# Minibinder substitutions against a response regulatory domain

This site posed a mixed chemical problem: a binder had to cover an exposed patch of tryptophan and leucine side chains while accommodating the acidic and basic residues around it. The target was a response regulatory domain-containing protein, and the sequence used may represent a single domain of it.

Target sequence: MSTVLVYADRADVRERVKAAIGTVPDQQLGEIEFVDVTDGRVLVAAVDHGEVDLCVLDAEATPEGGMGLSRQLKNEITDCPPTILLVARQDDRWLATWSLADAVVTHPVDPDELTAAVVGLLRARASGAPVRRPVTYAAHGTSEP

Starting binder: RRGNPPKLPKGSPEWKRQIDQEYEDFNEARGRIIERGRRAMDAAKGDEEEEERVKREFEREIAKLTKEHQEYMREIKA

Predicted structure:
Amino acid sequence: MSTVLVYADRADVRERVKAAIGTVPDQQLGEIEFVDVTDGRVLVAAVDHGEVDLCVLDAEATPEGGMGLSRQLKNEITDCPPTILLVARQDDRWLATWSLADAVVTHPVDPDELTAAVVGLLRARASGAPVRRPVTYAAHGTSEP
Amino acid sequence: RRGNPPKLPKGSPEWKRQIDQEYEDFNEARGRIIERGRRAMDAAKGDEEEEERVKREFEREIAKLTKEHQEYMREIKA
Repeated sequence: MSTVLVYADRADVRERVKAAIGTVPDQQLGEIEFVDVTDGRVLVAAVDHGEVDLCVLDAEATPEGGMGLSRQLKNEITDCPPTILLVARQDDRWLATWSLADAVVTHPVDPDELTAAVVGLLRARASGAPVRRPVTYAAHGTSEP
Repeated sequence: RRGNPPKLPKGSPEWKRQIDQEYEDFNEARGRIIERGRRAMDAAKGDEEEEERVKREFEREIAKLTKEHQEYMREIKA
């Protein structure tokens, strides 16, 4: 069982993310438990407690966007789980790079793209592979490592 | 809020409100820096030297804000 935290202030975004991924996106990962979070303090506390295997963070969340939170998690938490940023536009890739996110998906969320990123990152985490590079994009168009 | 935070009894309602207020202030300031960075980068498009300047200024502003926030929170919780 893997725990996927979904951070967004809007319920329609959180529900779209969960619907795109589903509870069994991959036979070998088993079931995914989703945790909805709307508050950055709750997010940081949950990740710091060590019960989160992957974070999906809406960069467009208010009052606190996912880009800053991703950077904060990566800087403050040893063995920080992988983070996926949902961004509004491709022109924000430099901010996504700064945020140290492990993958970036552009709104509106493509279910196949998001699921591939989630499964890929969760499989890498299960194998113990370290995430040492600033950003790994799930699709083509990687700008910089 | 760049001075030392008032010392309040840990766990008190006032202490919790102090933490909440600092977090709200931090988030608002960080959001403003990110939005300014977006606009500055949009204006610098096509000018590689200016794009690099925008990134460095953005990183400096964020690092300063983050350091001040962490120090303030540490003092609140001390």

All structures and changes in binding were computed predictions, and none was measured in the lab.

The 78-residue minibinder met the target with two helices. Binder residues I34, M41, K55, F58 and I62 covered the patch formed by target W94, L95 and W98. Along the first helix, binder D20, N27, R30, R38 and D42 made polar contacts. Each variant was built from, and compared with, the best design so far, called the template.

1. For the F58E, I62V and Q70K variant, the interface was predicted to bind far worse. In the template's second helix, F58 lay against target W94, L95 and W98, I62 rested on W98, and Q70 grazed target E76. The variant could not be placed reliably on the target. A carboxylate facing the hydrophobic patch was a plausible cause, but the substitutions were not separated.

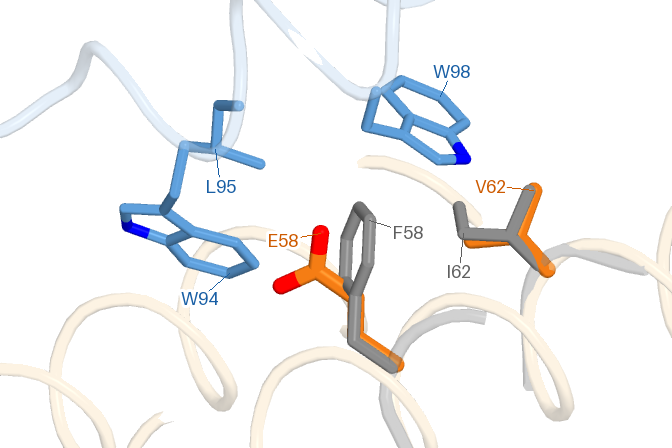
F58E and I62V are laid onto the template's pose beside target W94, L95 and W98, with old side chains gray, new ones orange and target residues blue. Dashes in these pictures mark polar contacts in a single prediction; some don't hold up in repeat predictions, and the text doesn't count them.

2. With D42N in place, the binder underperformed the template in predicted binding. D42, on the first helix, formed a salt bridge with target R89 while sitting near the like charge of target D91. Asparagine lost the bridge and only brushed D91, suggesting that the attraction had outweighed the repulsion.

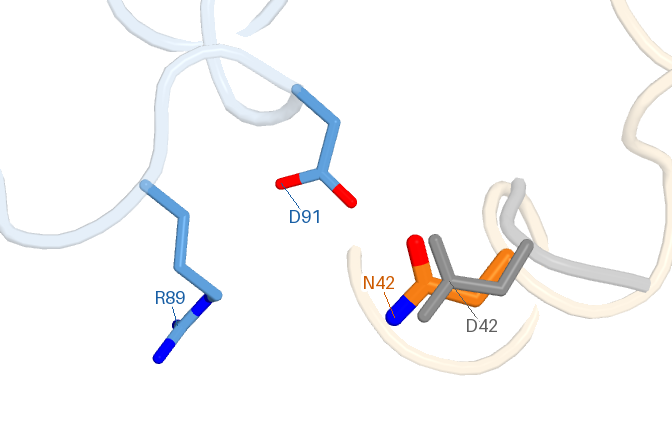
D42N is shown with target R89 and D91.

3. I34L, compared with the template, produced looser predicted binding. The first-helix isoleucine rested on target L95, whereas leucine leaned on target W98 instead. These side chains are the same size, so the position of the branch probably mattered.

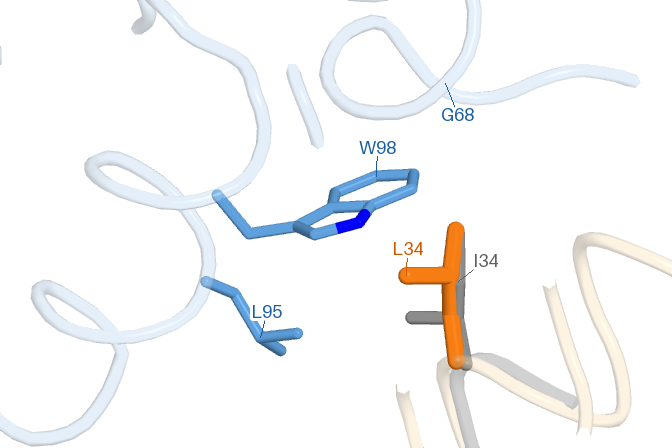
I34L is shown with target G68, L95 and W98.

4. With R30Q, the binder was expected to bind the target more avidly. R30, on the first helix, made a salt bridge with target E64 and hydrogen bonds to target Q72 and the G68 backbone. Glutamine only skimmed target G68 and W98, so the contacts did not explain the gain. Possibly arginine's bonds did not repay the cost of removing water from its charge. This variant became the template.

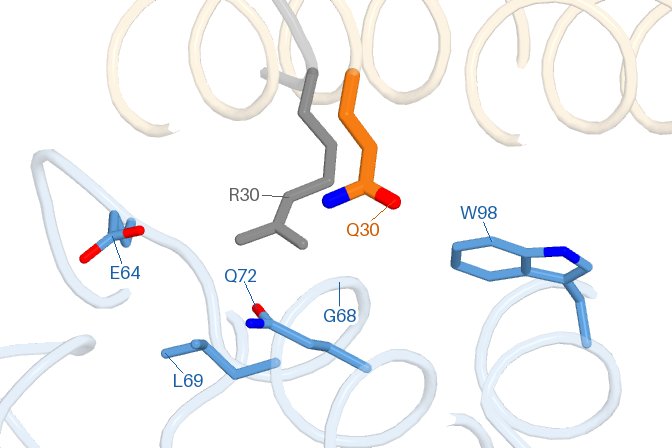
R30Q is shown with target E64, G68, L69, Q72 and W98.

5. For the I62G variant, the modelled interface bound far worse. Isoleucine had covered target W98, but glycine made only glancing contact with W98 and target R71. Binder I34 also traded target L95 for M67. Lost hydrophobic cover and glycine's poor helix propensity could both have contributed.

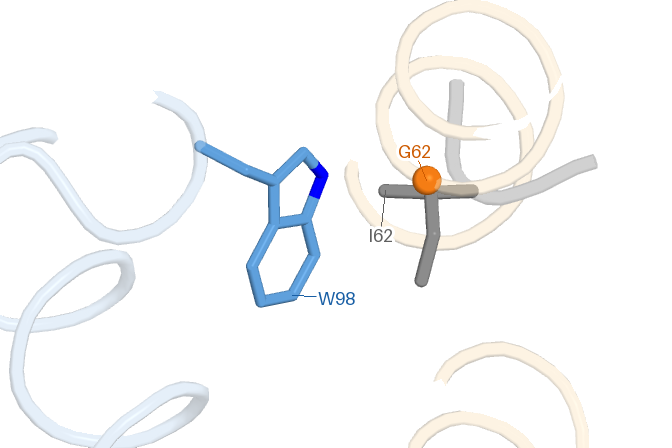
I62G is shown with target W98.

6. With G37K in place, the binder fell far below the template in predicted binding. G37, on the first helix, had lain just within reach of target W94, and the variant had no dependable binding pose. There may have been too little room for a long, charged side chain beside the indole ring.

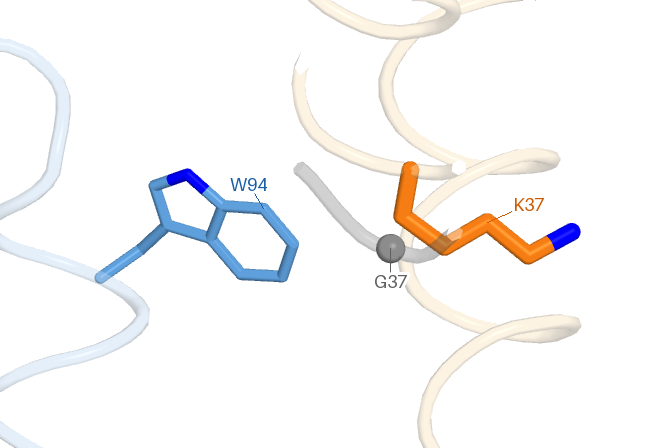
G37K is shown with target W94.

7. E24D, R38F and F58Y together produced far looser predicted binding than the template. E24 had lightly touched target R41, R38 had formed salt bridges with target E60 and D92, and F58 had sat on the hydrophobic patch. No trustworthy complex emerged. Losing the bridges or adding a hydroxyl at the patch could have been responsible, but this variant could not distinguish the causes.

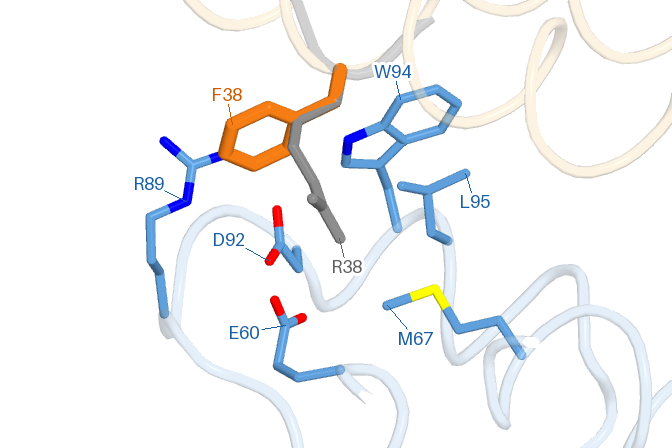
R38F is laid onto the template's pose with target E60, M67, R89, D92, W94 and L95.

8. With I62M, the binder was predicted to hold the target more tightly. Both side chains lay against target W98, so the gain involved no new partner. The longer, more flexible methionine may have fitted the indole face better, and it is also generally more at home in a helix. I62M joined R30Q in the template.

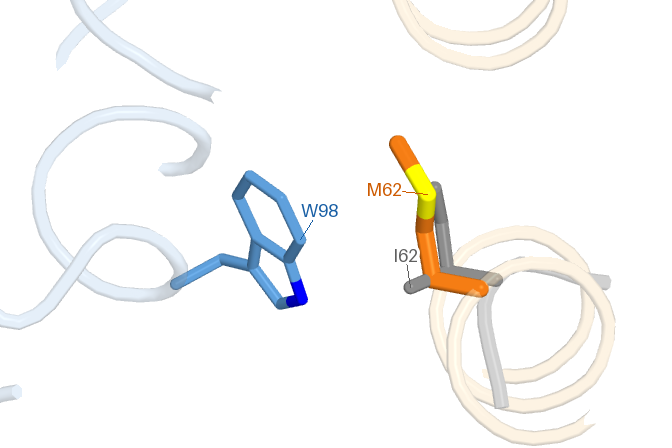
I62M is shown with target W98.

9. For the M41G variant, computed binding was worse. M41, late in the first helix, had pressed against target W94, which glycine scarcely reached. Binder V54 gained contact with W94, and binder I34 moved from target L95 to M67. This rearrangement apparently did not make up for the missing side chain.

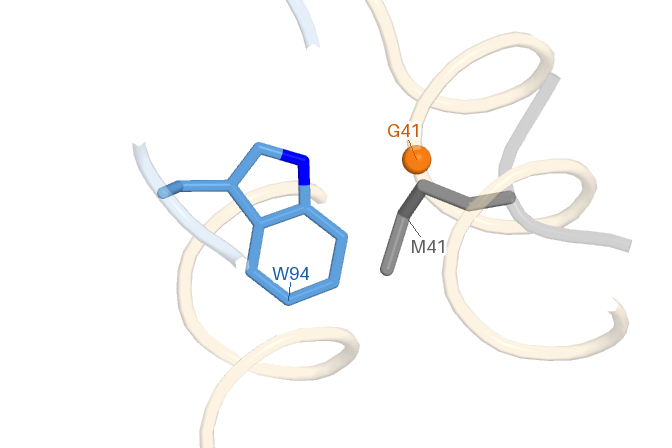
M41G is shown with target W94.

10. With R38E in place, the binder was predicted to underperform the template by a wide margin. The first-helix arginine had paired with target E60 and D92 and lain alongside target R89. Glutamate instead sat against D92 and target L95, bringing negative charges together. Binder I34 lost L95, and binder Q30 lost target G68, on which it had settled in the template. Charge repulsion probably disturbed the wider interface.

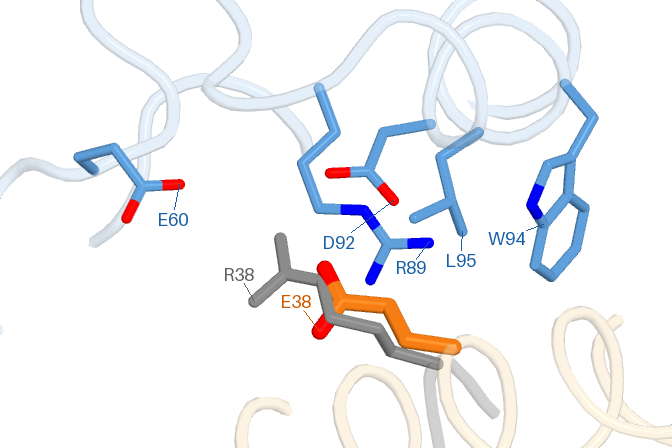
R38E is shown with target E60, R89, D92, W94 and L95.

11. R38H, compared with the template, produced far looser modelled binding. Arginine had bridged to target E60 and D92, whereas the histidine variant could not be positioned with confidence. Histidine is shorter and mostly neutral, so the result suggested that avoiding repulsion was not enough and that the site called for positive charge, reach or both.

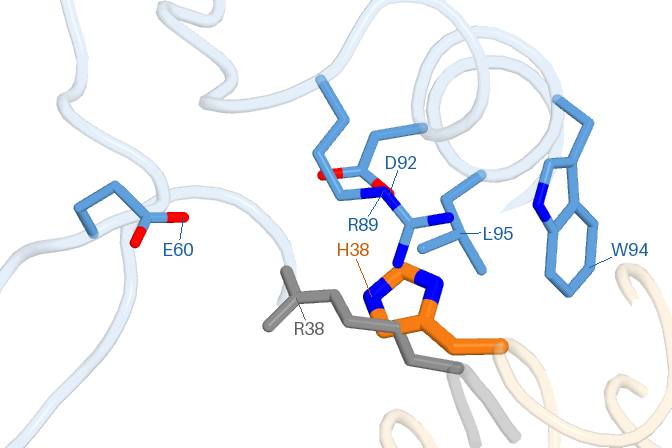
R38H is shown with target E60, R89, D92, W94 and L95.

12. With I34V, the binder was expected to bind less avidly. Valine, one carbon smaller, kept only marginal contact with target L95. The pose shifted, and binder Q30 and R38 no longer rested on target G68 and R89, respectively. Taken with I34L, this implied that both the length and the branching of isoleucine helped seat the helix.

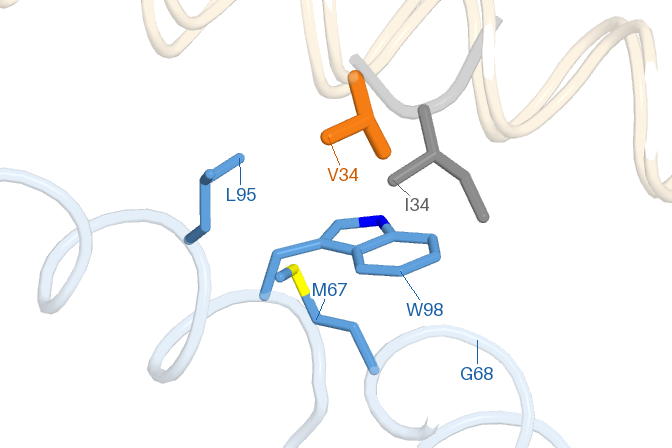
I34V is shown with target M67, G68, L95 and W98.

13. For the Q30S, R38N and M41V variant, predicted binding was far worse. In the template, Q30 met target G68, R38 paired with target E60 and D92, and M41 covered target W94. With all three shortened, the binder found no convincing placement. Loss of the arginine fitted the earlier results, although its share of the effect was not isolated.

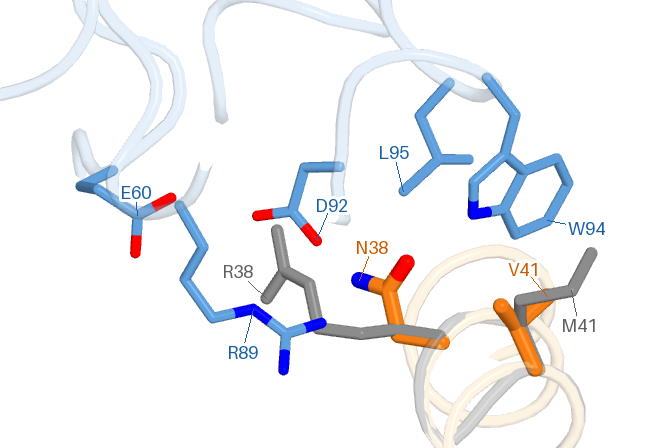
R38N and M41V are laid onto the template's pose with target E60, R89, D92, W94 and L95.

14. With N27A, E51Q and M73I in place, the binder outperformed the template in predicted binding. Alanine gave up N27's hydrogen bond to target E64 but stayed against that residue. Positions 51 and 73, on the second helix, had no consistent target contact before or after. The contacts did not account for the gain. Alanine may have stabilized the first helix, but no single substitution could be credited. All three entered the template.

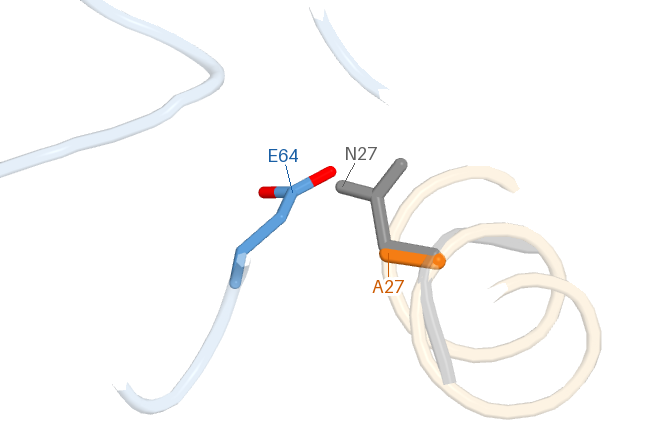
N27A is shown with target E64, with the previous binder laid onto the new pose.

15. F58Y, compared with the template, produced far looser computed binding. Tyrosine kept phenylalanine's contacts with target W94, L95 and W98 and added a hydrogen bond to the L95 backbone, while binder Q30 came away from target G68. Fitting a hydroxyl into this nonpolar setting probably cost more than the new bond returned.

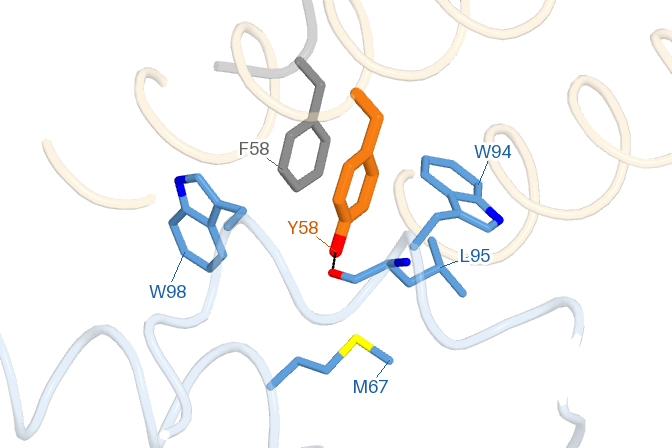
F58Y is shown with target M67, W94, L95 and W98.

16. With K16E, Q30R and A43E, the binder was expected to hold the target less tightly. First-helix positions 16 and 43 made no lasting target contact in either form. Q30 had rested on target G68 and W98. Arginine gave up W98 and restored its polar bonds to target E64, Q72 and the G68 backbone. The outcome agreed with variant 4, though the added glutamates may also have contributed.

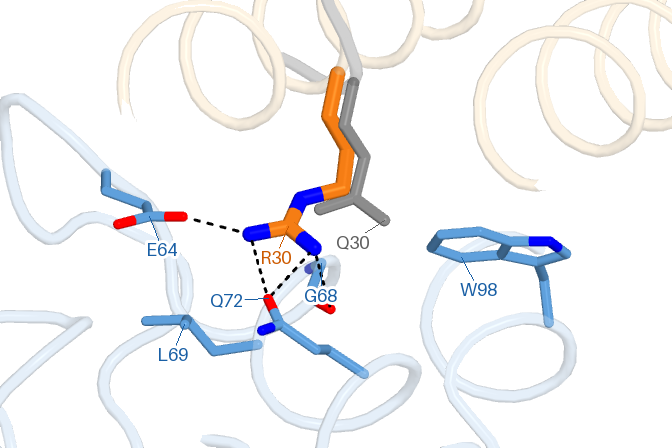
Q30R is shown with target E64, G68, L69, Q72 and W98.

17. For the F58K variant, the interface was predicted to bind far worse. Phenylalanine had spanned target W94, L95 and W98, and with lysine no reliable pose was obtained. Like the glutamate and tyrosine variants, this suggested that the patch tolerated polar groups poorly at this position.

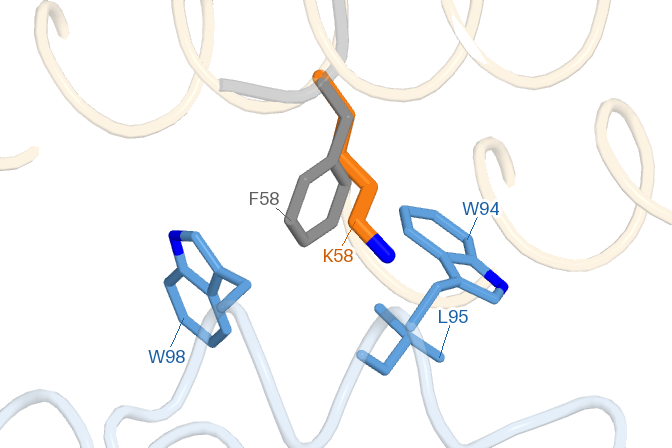
F58K is laid onto the template's pose with target W94, L95 and W98.

The best design was variant 14, which carried N27A, R30Q, E51Q, I62M and M73I. It was predicted to bind far better than the starting binder, and its interface was modelled with confidence.

Final binder: RRGNPPKLPKGSPEWKRQIDQEYEDFAEAQGRIIERGRRAMDAAKGDEEEQERVKREFEREMAKLTKEHQEYIREIKA

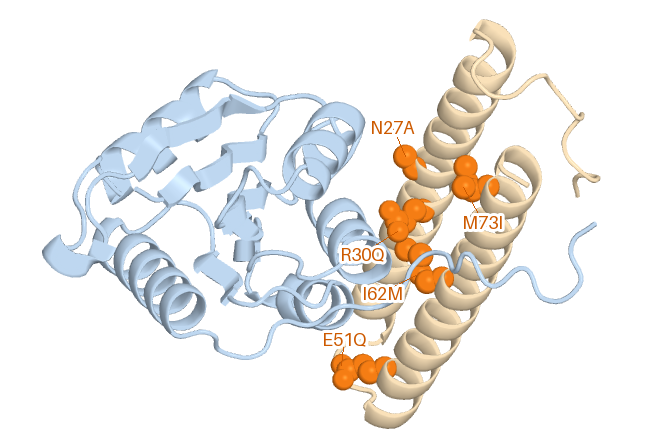
The final complex is shown with the target pale blue, the binder pale orange and the side chains that differ from the start as orange spheres.

Over target W94, L95 and W98, the predictions favored closely fitted nonpolar side chains on the binder: phenylalanine at 58, isoleucine at 34, and methionine at 41 and 62. Beside that patch, they favored arginine at 38 to pair with target E60 and D92, and aspartate at 42 to pair with target R89. Glutamine was preferred to arginine at 30, and alanine was accommodated at 27. The final model also paired binder D20 with target R41 and binder K45 with target D91, and set binder Y23 against R41 and binder K55 against W94, but these positions were never varied.

The predictions disfavored a charge or hydroxyl at binder position 58, an acidic or shorter neutral residue at 38, asparagine at 42, lysine in place of G37, and glycine at 41 or 62. At 34, even the conservative substitutions to leucine and valine weakened predicted binding.